# Improving an antibody Fv against a bacterial RNase P protein, mutation by mutation

The target is the protein component of ribonuclease P from Bacteria. H: and L: mark the binder's heavy and light chains, residues without a prefix belong to the target, and numbering runs sequentially along each chain.

Target sequence: MEQTLGKPERLNKRDFRYTKWAKAGRTPHFLLFKSKNEMSMKRFGVVVSRKVKGAVKRNRIKRLLREFFRLNKQLFGECVNYSVRVTRMPSSVTWDTVSREMQSLVVKAVKE

Starting binder: VH: EVQLVQSGAEVKKPGASVKVSCKASGYTIEEYPTYWVRQAPGQGLEWIGEILALLDIDNFNEKFKSRATLTVDTSTSTAYLELSSLRSEDTAVYYCARRGEEAYWGQGTLVTVSS VL: DIQMTQSPSSLSASVGDRVTITCKASQNIRSYLAWFQQKPGKAPKGLIRSATTLLSGVPSRFSGSGSGTDFTLTISSLQPEDFATYYCQQGYSDEITFGQGTKVEIK

Structure prediction before any mutation:
């Protein structure tokens, strides 16, 4: 149950409307943003930059990033919305490459 | 203090385009959504769309989606609404607003579309 | 698309009266409801967000209540500066929509 990404944990357009957003960190392929939420939960969304082409790779990286959040919820802060932007496609779109980069990004961003 | 100052009134012919500016001060424009709303004479409020530049997100009322473009120039702290293929029913006061936990509105820009 | 219906369309009241305006959503919008005040010739001004939360600088005579589909704006003791049109606005769905407005006139 805690390892799933249910509807309450997915960001939707209304979640971007009512709060200030701030950069939380960056890596070569990802930007992380955060905002407060008034829920006792962690929420997550993925945006792929329009400049990143290839429908198959775009869908694959979104799926891997959502899976990273689902499997690593303990790395994320409570009462915070997180949004990840894919700014550049990794040369290898695999679980290993995506999860390692994301882990370093999230651990650094949340420790602050 | 937060302020939103819009460009002046415009008169346009049907088929033309208009670009309304909204200069923000007192906050970082890309960190908050910017709304666009219009109000035809004697009518209520109608939402056009929103842009959150930091996250590269925009969202539109379907009615305007094919004709409206929202942009933000972070170097000048200015949001823009461009509306193309104008019709007489586009005559309205156009407002920008900053959302977030508080709501701040520009003063409005009258756009008149007449032959 | 979520329709927002306000009642009444207009009302007349005296200074000191308790004024109540209702707003009904065509679907459950939880508490994603805002209230705005607009005076003639002026931009709208925010009053309430999240159905019940007063914005900064808004007099305490204004209050909001409700959740789901039925919402209420109350002015506990109407003042001369409260002559205006009031709008509700849902922000739950992808497309934001406003109620048609309620004009409050002072007798």
């Amino acid at each position: 149950m805690e390892q799933t990404l249910g509807k309450p944990e997915r960001l939707n357009k209304r979640d971007f409307r009512y709060t200030k957003w701030a950069k939380a960190g960056r890596t070569p392929h990802f930007l992380l943003f955060k905002s407060k939420n008034e829920m006792s939960m962690k929420r997550f969304g993925v945006v792929v930059s329009r400049k990143v082409k290839g429908a198959v790779k775009r869908n694959r990286i979104k799926r891997l990033l959502r899976e990273f959040f689902r499997l690593n919820k303990q790395l994320f802060g409570e009462c915070v919305n997180y949004s990840v932007r894919v700014t550049r496609m990794p040369s290898s779109v695999t679980w290993d490459t995506v999860s390692r980069e994301m882990q370093s990004l999230v651990v650094k961003a949340v420790k602050e | 203090e937060v302020q939103l100052v819009q460009s002046g009134a415009e008169v346009k012919k049907p088929g033309a385009s208009v670009k309304v500016s909204c200069k923000a001060s007192g906050y970082t424009i890309e960190e908050y959504p910017t709304y666009w709303v219009r109000q035809a004479p004697g009518q209520g409020l109608e939402w056009i769309g929103e842009i959150l530049a930091l996250l590269d997100i925009d969202n539109f009322n379907e009615k305007f989606k094919s004709r409206a473009t929202l942009t933000v120039d972070t170097s000048t702290s200015t949001a823009y609404l461009e509306l193309s293929s104008l019709r007489s029913e586009d005559t309205a006061v156009y407002y920008c607003a900053r959302r977030g936990e508080e709501a701040y509105w520009g003063q409005g820009t009258l756009v008149t579309v007449s032959s | 698309d979520i329709q927002m219906t306000q009642s009444p369309s207009s009302l007349s009241a005296s200074v000191g009266d308790r004024v109540t305006i209702t707003c009904k959503a065509s679907q459950n919008i939880r508490s994603y409801l805002a209230w705005f005040q607009q005076k003639p010739g002026k931009a709208p001004k925010g009053l309430i967000r999240s159905a019940t939360t007063l914005l900064s600088g808004v007099p305490s005579r204004f209050s909001g209540s409700g959740s789901g589909t039925d919402f209420t704006l109350t002015i506990s003791s109407l003042q001369p500066e409260d002559f205006a049109t009031y709008y509700c606005q849902q922000g739950y769905s992808d497309e934001i929509t406003f109620g048609q407005g309620t004009k409050v006139e002072i007798k």

Every structure and binding outcome here is computed; nothing was measured.

## H:E31S + H:G100A

Once H:E31S and H:G100A are both in, binding to the target is expected to increase relative to the starting design. H:E31, in CDR-H1, forms a salt bridge with K20 in a target loop and a backbone-to-backbone H-bond with W21. H:S31 loses the salt bridge but still rests against K20, keeps the backbone H-bond, and adds one from its side chain to the backbone of W21. In CDR-H3, H:G100 gives up a backbone H-bond with R17, while H:A100 gains contact with Y18 and T19. The new H-bond may help, but the two mutations aren't separated. Both carry forward.

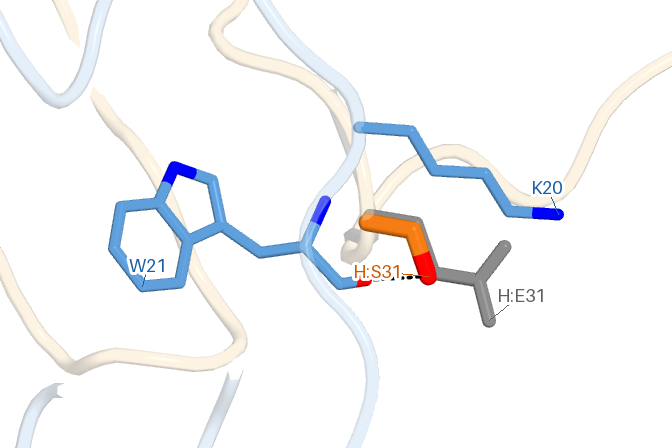
H:E31S close-up with target residues K20 and W21; old side chain gray, new one orange, target blue. Only one of the repeated predictions is pictured each time, with dashes for its possible hydrogen bonds; some don't hold up in repeat predictions, and the text doesn't count them.

## H:R99E + H:E101D + L:S93T

If this binder is edited by H:R99E, H:E101D and L:S93T, it is predicted to bind the target about as strongly as the best design so far. H:E99, in CDR-H3, still lies against Y18, as H:R99 did. H:D101 loses a backbone H-bond with Y18 and keeps only a light touch. L:T93, in CDR-L3, retains its backbone H-bond to R17. Elsewhere, H:Y35 picks up contacts with R17 and Y18, while L:Y32 and L:G91 lose theirs with Y18. The gains and losses probably offset each other. None of the three is carried forward.

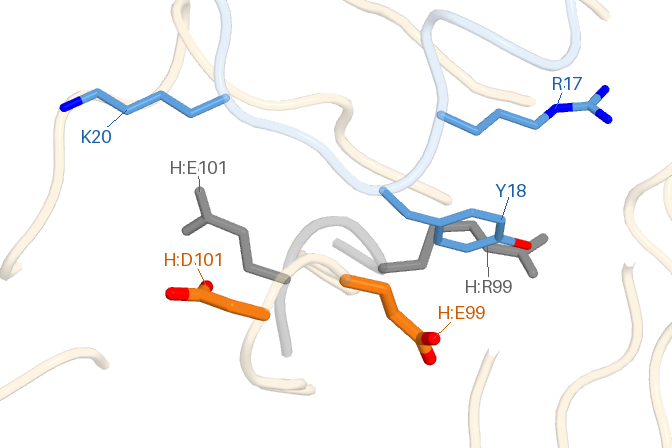
H:R99E and H:E101D, with target residues R17, Y18 and K20.

## H:Y32Q + H:L52I

Tried H:Y32Q with H:L52I; binding to the target drops, per model. In CDR-H1, H:Q32 still contacts K20, as the tyrosine did. In CDR-H2, H:L52 sits against F16 on the target's helix and W21 in the loop beside it; H:I52 keeps F16 but loses W21. H:S31 also loses its packing against K20 and its side-chain H-bond to W21. A plausible reading is that the replacements cover the W21 side less well, though the blame can't be divided. The best design so far stays as it was.

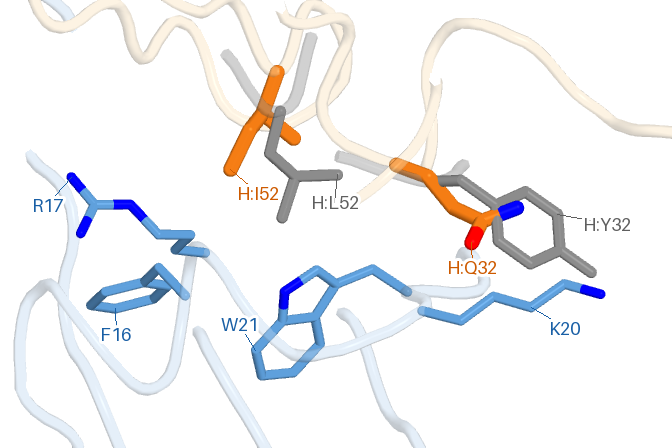
H:L52I and H:Y32Q, with target residues F16, R17, K20 and W21.

## H:L52R + H:D56Q

In the H:L52R + H:D56Q variant, the predicted interaction with the target was weakened severely. Both positions are in CDR-H2. Before the change, H:L52 covers F16 and W21, and H:D56 forms a salt bridge with R50 in a target loop. Afterwards the model finds no dependable placement, so there are no new contacts to interpret. H:L52R swaps a greasy side chain for a positive one beside a very basic surface, which likely hurts; H:D56Q also removes a negative charge. Neither is kept.

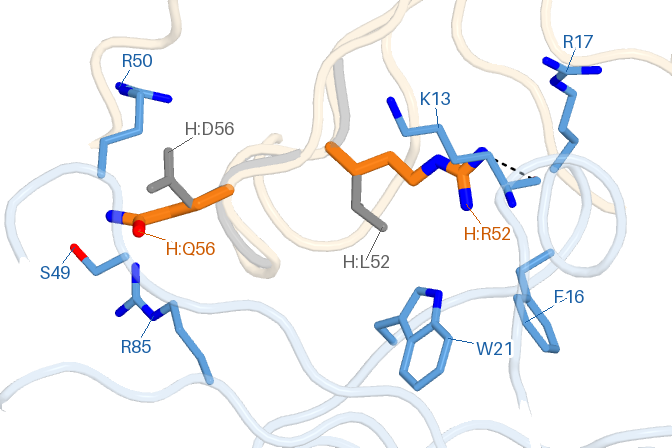
H:L52R and H:D56Q, with target residues K13, F16, R17, W21, S49, R50 and R85.

## H:E50D + H:L55D

Due to H:E50D and H:L55D together, the interaction is predicted to be badly undermined. In CDR-H2, H:E50 packs against R17 and pairs with its charge, while H:L55 fills a greasy patch made by F16, W21 and F33. The variant again yields no pose worth trusting, so the new contacts are unknown. The likelier problem is H:L55D, since a charged side chain is a poor match for three aromatic neighbors, but this variant alone can't prove it. The best design so far is unchanged.

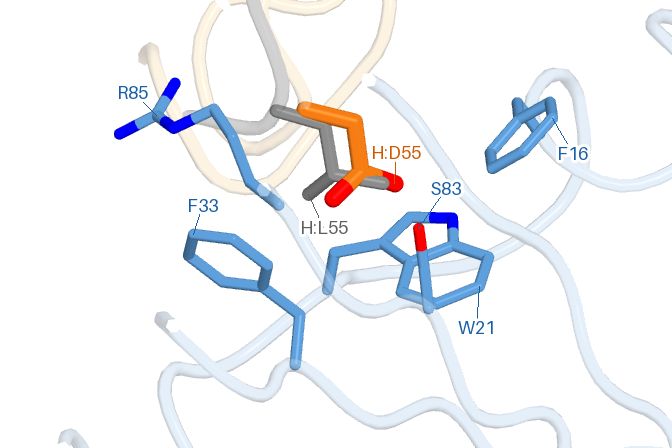
H:L55D laid onto the earlier design's pose, with target residues F16, W21, F33, S83 and R85.

## H:P33T + H:Y35E + H:D56I

Looking at H:P33T, H:Y35E and H:D56I, the predicted binding verdict is favorable. In CDR-H1, H:P33 only packs against R17; H:T33 does that too and adds a side-chain H-bond to the backbone of R17. H:Y35 has no steady target contact, and H:E35 just grazes Y18. In CDR-H2, H:D56 gives up its salt bridge with R50, and H:I56 lies against R85 on a strand instead. L:D94 also gains a salt bridge with K13. Threonine's added polar contact is one likely contributor, but the credit is shared. All three carry forward.

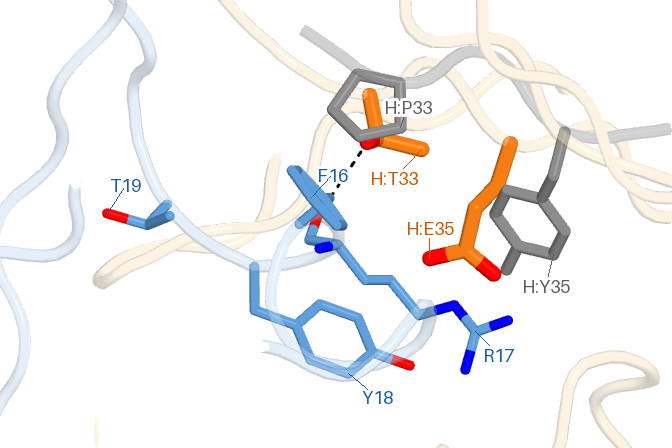
H:P33T and H:Y35E, with target residues F16, R17, Y18 and T19.

## H:E50R + H:L52M + L:Y92F

With H:E50R, H:L52M and L:Y92F in place, binding to the target is expected to decrease sharply relative to the best design so far. H:E50 has a salt bridge with R17; H:R50 sets a positive charge near that same arginine. H:M52 keeps F16 but loses W21. In CDR-L3, L:F92 keeps both the backbone H-bond to R14 and the packing against it, so those contacts don't need tyrosine's hydroxyl. The charge clash at H:50 is the most natural suspect, though H:52 changes too. Nothing is carried forward.

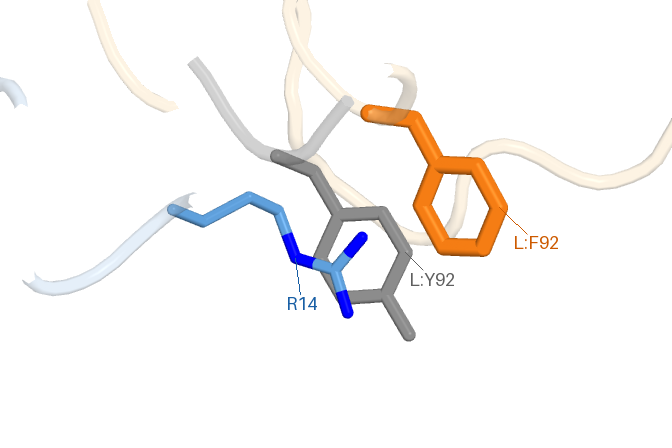
L:Y92F, with target residue R14.

## H:S31I + L:Y32W + L:I96Q

If this binder is edited by H:S31I, L:Y32W and L:I96Q, it is predicted to bind the target far less strongly. Beforehand, H:S31 contacts K20 and H-bonds with W21, L:Y32 in CDR-L1 packs against R14 and H-bonds to D15, and L:I96 in CDR-L3 rests on R17. The model can't place the variant reliably, so the contacts don't show which change matters most. One probable cost is that isoleucine's side chain cannot make the H-bond serine's did. The best design so far stands.

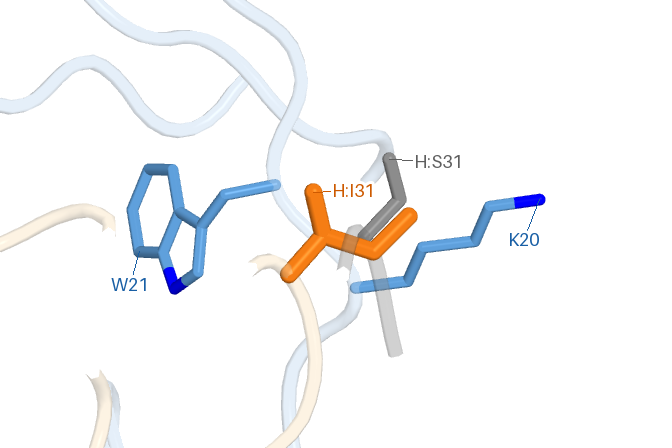
H:S31I, with target residues K20 and W21.

## H:L52V + H:A100L

Tried H:L52V with H:A100L; binding to the target falls, per model. H:V52 only skims F16 and W21, where H:L52 made solid contact. H:L100 does the reverse, turning alanine's light touch on Y18 and T19 into real packing. H:T33 also gains a side-chain H-bond to the backbone of F16, while L:Y32 loses its H-bond to D15. Valine's smaller size is a likely reason for the lost cover at H:52, and the fuller contact at H:100 does not make up for it. Neither mutation is kept.

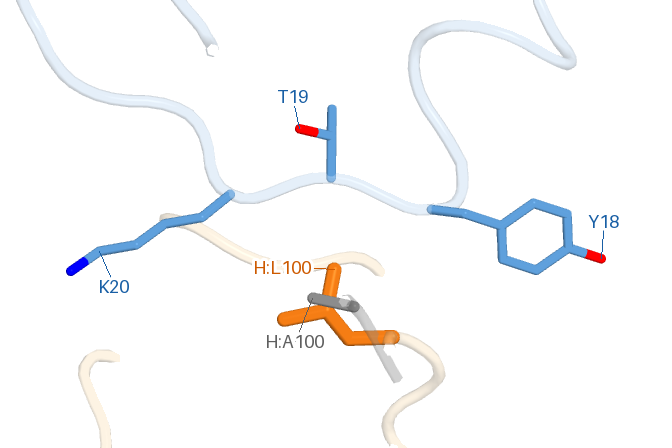
H:A100L, with target residues Y18, T19 and K20.

## H:L55I + H:R99L

In the H:L55I + H:R99L variant, the predicted interaction with the target was strengthened. H:I55 keeps everything H:L55 had: packing against F16, W21 and F33, plus a backbone H-bond to R85. H:L99 touches R17 and Y18 only lightly, less than H:R99 did with Y18. Nearby, H:T33 H-bonds to the backbone of F16, H:I56 adds a backbone H-bond to R85, and H:I57 reaches V47. L:R49 loses its salt bridge with E38. The extra CDR-H2 contacts may explain the gain, but the cause isn't isolated. Both mutations carry forward.

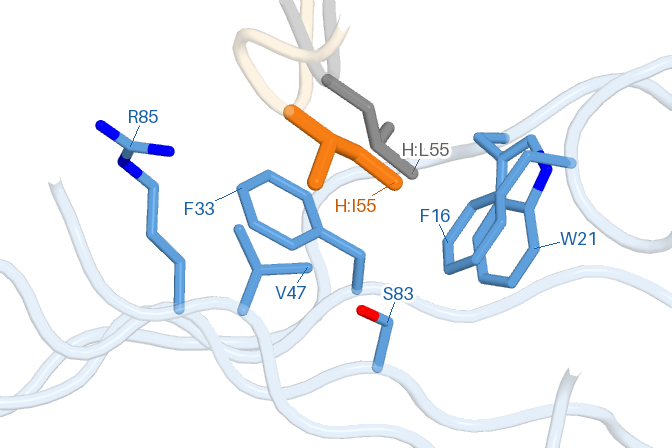
H:L55I, with target residues F16, W21, F33, V47, S83 and R85.

## H:I57W + L:D94R

Due to H:I57W and L:D94R, the interaction is predicted to be undermined. In CDR-H2, H:W57 keeps F16 and adds K13, but leaves V47. In CDR-L3, L:R94 still packs against K13 and keeps its backbone H-bond to R17. What changes there is the charge: arginine replaces an acid beside two basic residues, a likely penalty. H:T33 also loses its packing against R17, and H:I55 loses W21. The two mutations can't be judged apart, and neither is kept.

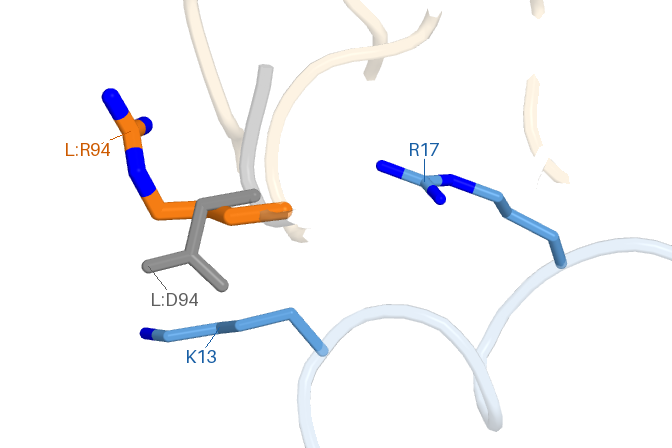
L:D94R, with target residues K13 and R17.

## H:S31Y + H:L54F + H:N59D

Looking at H:S31Y, H:L54F and H:N59D, the predicted binding verdict is strongly unfavorable. H:Y31 packs against W21 and F33 but gives up K20 and both H-bonds with W21. In CDR-H2, H:F54 keeps W21 and F33, loses A22, and gains a backbone H-bond to R85. H:D59 gains a salt bridge with K13. Meanwhile H:E50 stops packing against R17 and H:L52 loses W21. The much bulkier tyrosine may disturb a close fit at H:31, and the new salt bridge doesn't compensate. The best design so far is unchanged.

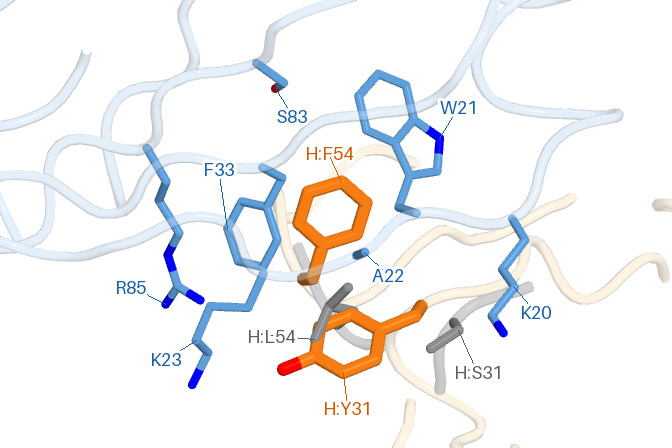
H:L54F and H:S31Y, with target residues K20, W21, A22, K23, F33, S83 and R85.

## H:Y32L + H:T33H

With H:Y32L and H:T33H, binding to the target is expected to decrease relative to the best design so far. H:L32 keeps K20 but loses T19, which H:Y32 also covered. H:H33 retains the side-chain H-bond to the backbone of F16 and packs against both F16 and R17, so its listed contacts look no poorer than threonine's. Leucine's smaller reach at H:32 may matter, but the pair isn't separated. Neither is carried forward.

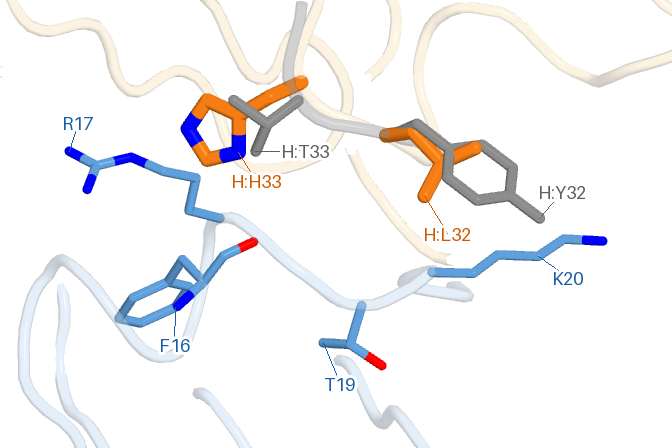
H:T33H and H:Y32L, with target residues F16, R17, T19 and K20.

## H:L54F + L:I96M

If this binder is edited by H:L54F and L:I96M, it is predicted to bind the target less strongly. H:F54 keeps W21, A22 and F33, and adds K23 plus a backbone H-bond to R85. L:M96 still packs against R17. The losses are next door: H:I55 and H:I56 both drop their backbone H-bonds to R85. The larger ring may be disturbing its neighbors, although L:I96M could contribute. The best design so far stays.

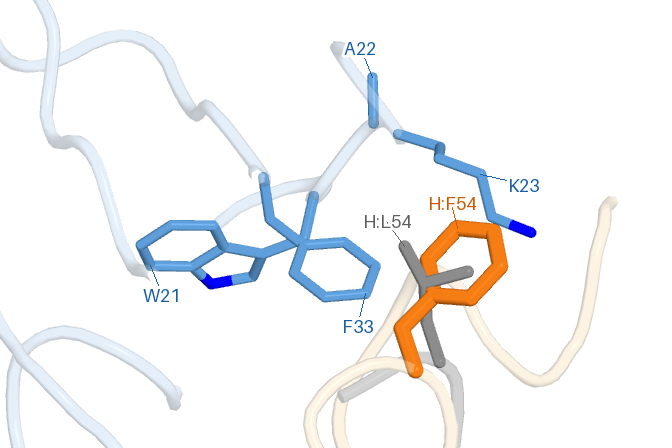
H:L54F, with target residues W21, A22, K23 and F33.

## H:E50D + H:L99F

Tried H:E50D with H:L99F; binding to the target holds steady, per model. The shorter H:D50 keeps the salt bridge with R17 but not the packing. H:F99 rests more firmly on Y18 than H:L99 did, and H:E35 gains a salt bridge with R17. Against that, H:T33 loses its H-bond to F16. Keeping the negative charge at H:50 probably limits the damage. This also makes H:L55D the stronger suspect in the earlier H:E50D pairing. Neither mutation is adopted.

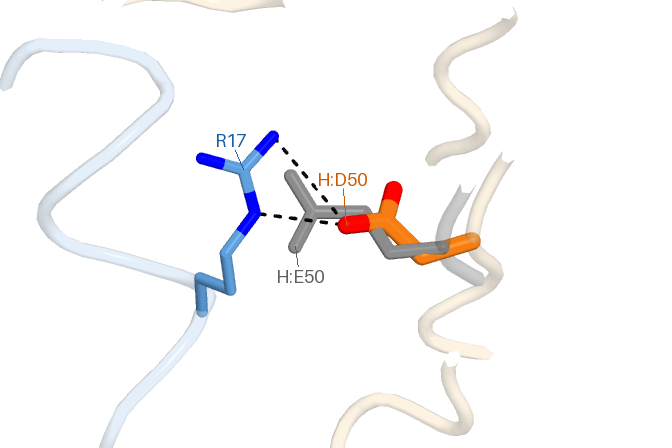
H:E50D, with target residue R17.

## H:Y32W + H:L54F + H:E101D

In the H:Y32W + H:L54F + H:E101D variant, the predicted interaction with the target was weakened heavily. H:W32 keeps both T19 and K20. H:F54 again adds K23 and a backbone H-bond to R85, while H:I55 and H:I56 again lose theirs. H:D101 moves away from a like charge, E38, and lightly touches Y18. H:E50 also stops packing against R17. Added bulk at H:32 and H:54 may be upsetting the fit, but the contacts don't fully explain so large a drop. Nothing is kept.

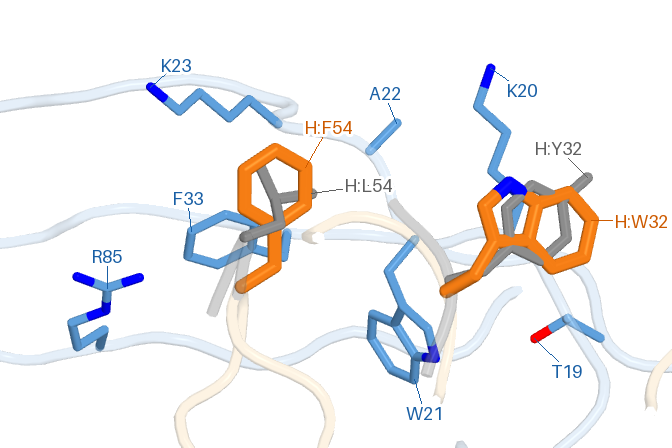
H:L54F and H:Y32W, with target residues T19, K20, W21, A22, K23, F33 and R85.

## H:I56V + L:Y32M

Due to H:I56V and L:Y32M, the predicted interaction is essentially undisturbed. H:V56 keeps the backbone H-bond to R85 and the packing against it. L:M32 still covers R14 and Y18, as L:Y32 did. L:Q89 gains an H-bond to Y18 while L:G91 loses one. Both replacements are greasy enough to do a similar job, which likely explains the level result. The best design so far remains in place.

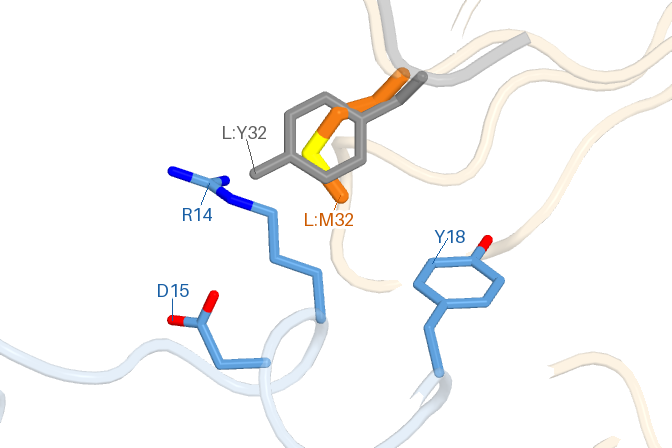
L:Y32M, with target residues R14, D15 and Y18.

## The best design overall

The best design is the one reached with H:L55I + H:R99L, which also carries H:E31S, H:G100A, H:P33T, H:Y35E and H:D56I. It is predicted to bind far more strongly than the starting design.

Final binder: VH: EVQLVQSGAEVKKPGASVKVSCKASGYTIESYTTEWVRQAPGQGLEWIGEILALIIIDNFNEKFKSRATLTVDTSTSTAYLELSSLRSEDTAVYYCARLAEEAYWGQGTLVTVSS VL: DIQMTQSPSSLSASVGDRVTITCKASQNIRSYLAWFQQKPGKAPKGLIRSATTLLSGVPSRFSGSGSGTDFTLTISSLQPEDFATYYCQQGYSDEITFGQGTKVEIK

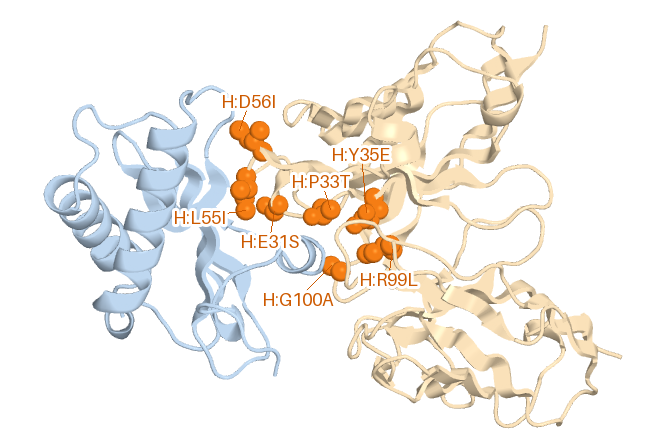
The whole final complex, target pale blue and binder pale orange, with side chains that differ from the start as orange spheres.

## What this target wants from a binder

The predictions favor a greasy CDR-H2 set against F16, W21 and F33, with acids placed to meet the surrounding basic residues.

At H:52, keep leucine. Isoleucine, valine, methionine and arginine all appear in weaker variants, always with partners, and the first three lose some contact with W21 or F16. At H:55, leucine and isoleucine both fill the aromatic patch; avoid aspartate. At H:54, leucine is the safer choice, since all three variants with phenylalanine lose ground, though never on its own. At H:56, isoleucine or valine suits R85.

At H:50, keep a negative charge facing R17. Glutamate adds packing, aspartate is tolerated in one pairing, and arginine is a poor bet. At L:94, aspartate suits K13 and R17 better than arginine appears to.

In CDR-H1, a small polar serine at H:31 contacts K20 and H-bonds with W21; isoleucine and tyrosine both appear in much weaker variants. Keep tyrosine at H:32, as glutamine, leucine and tryptophan all come with losses. Threonine at H:33 offers a side-chain H-bond to the target's backbone.

Other positions look more forgiving. L:32 accepts tyrosine or methionine, and H:99 accepts several side chains without clear harm. More contact isn't automatically better either: H:L54F and H:N59D both add contacts within variants that lose predicted binding. Check what the neighbors give up before trusting a new contact.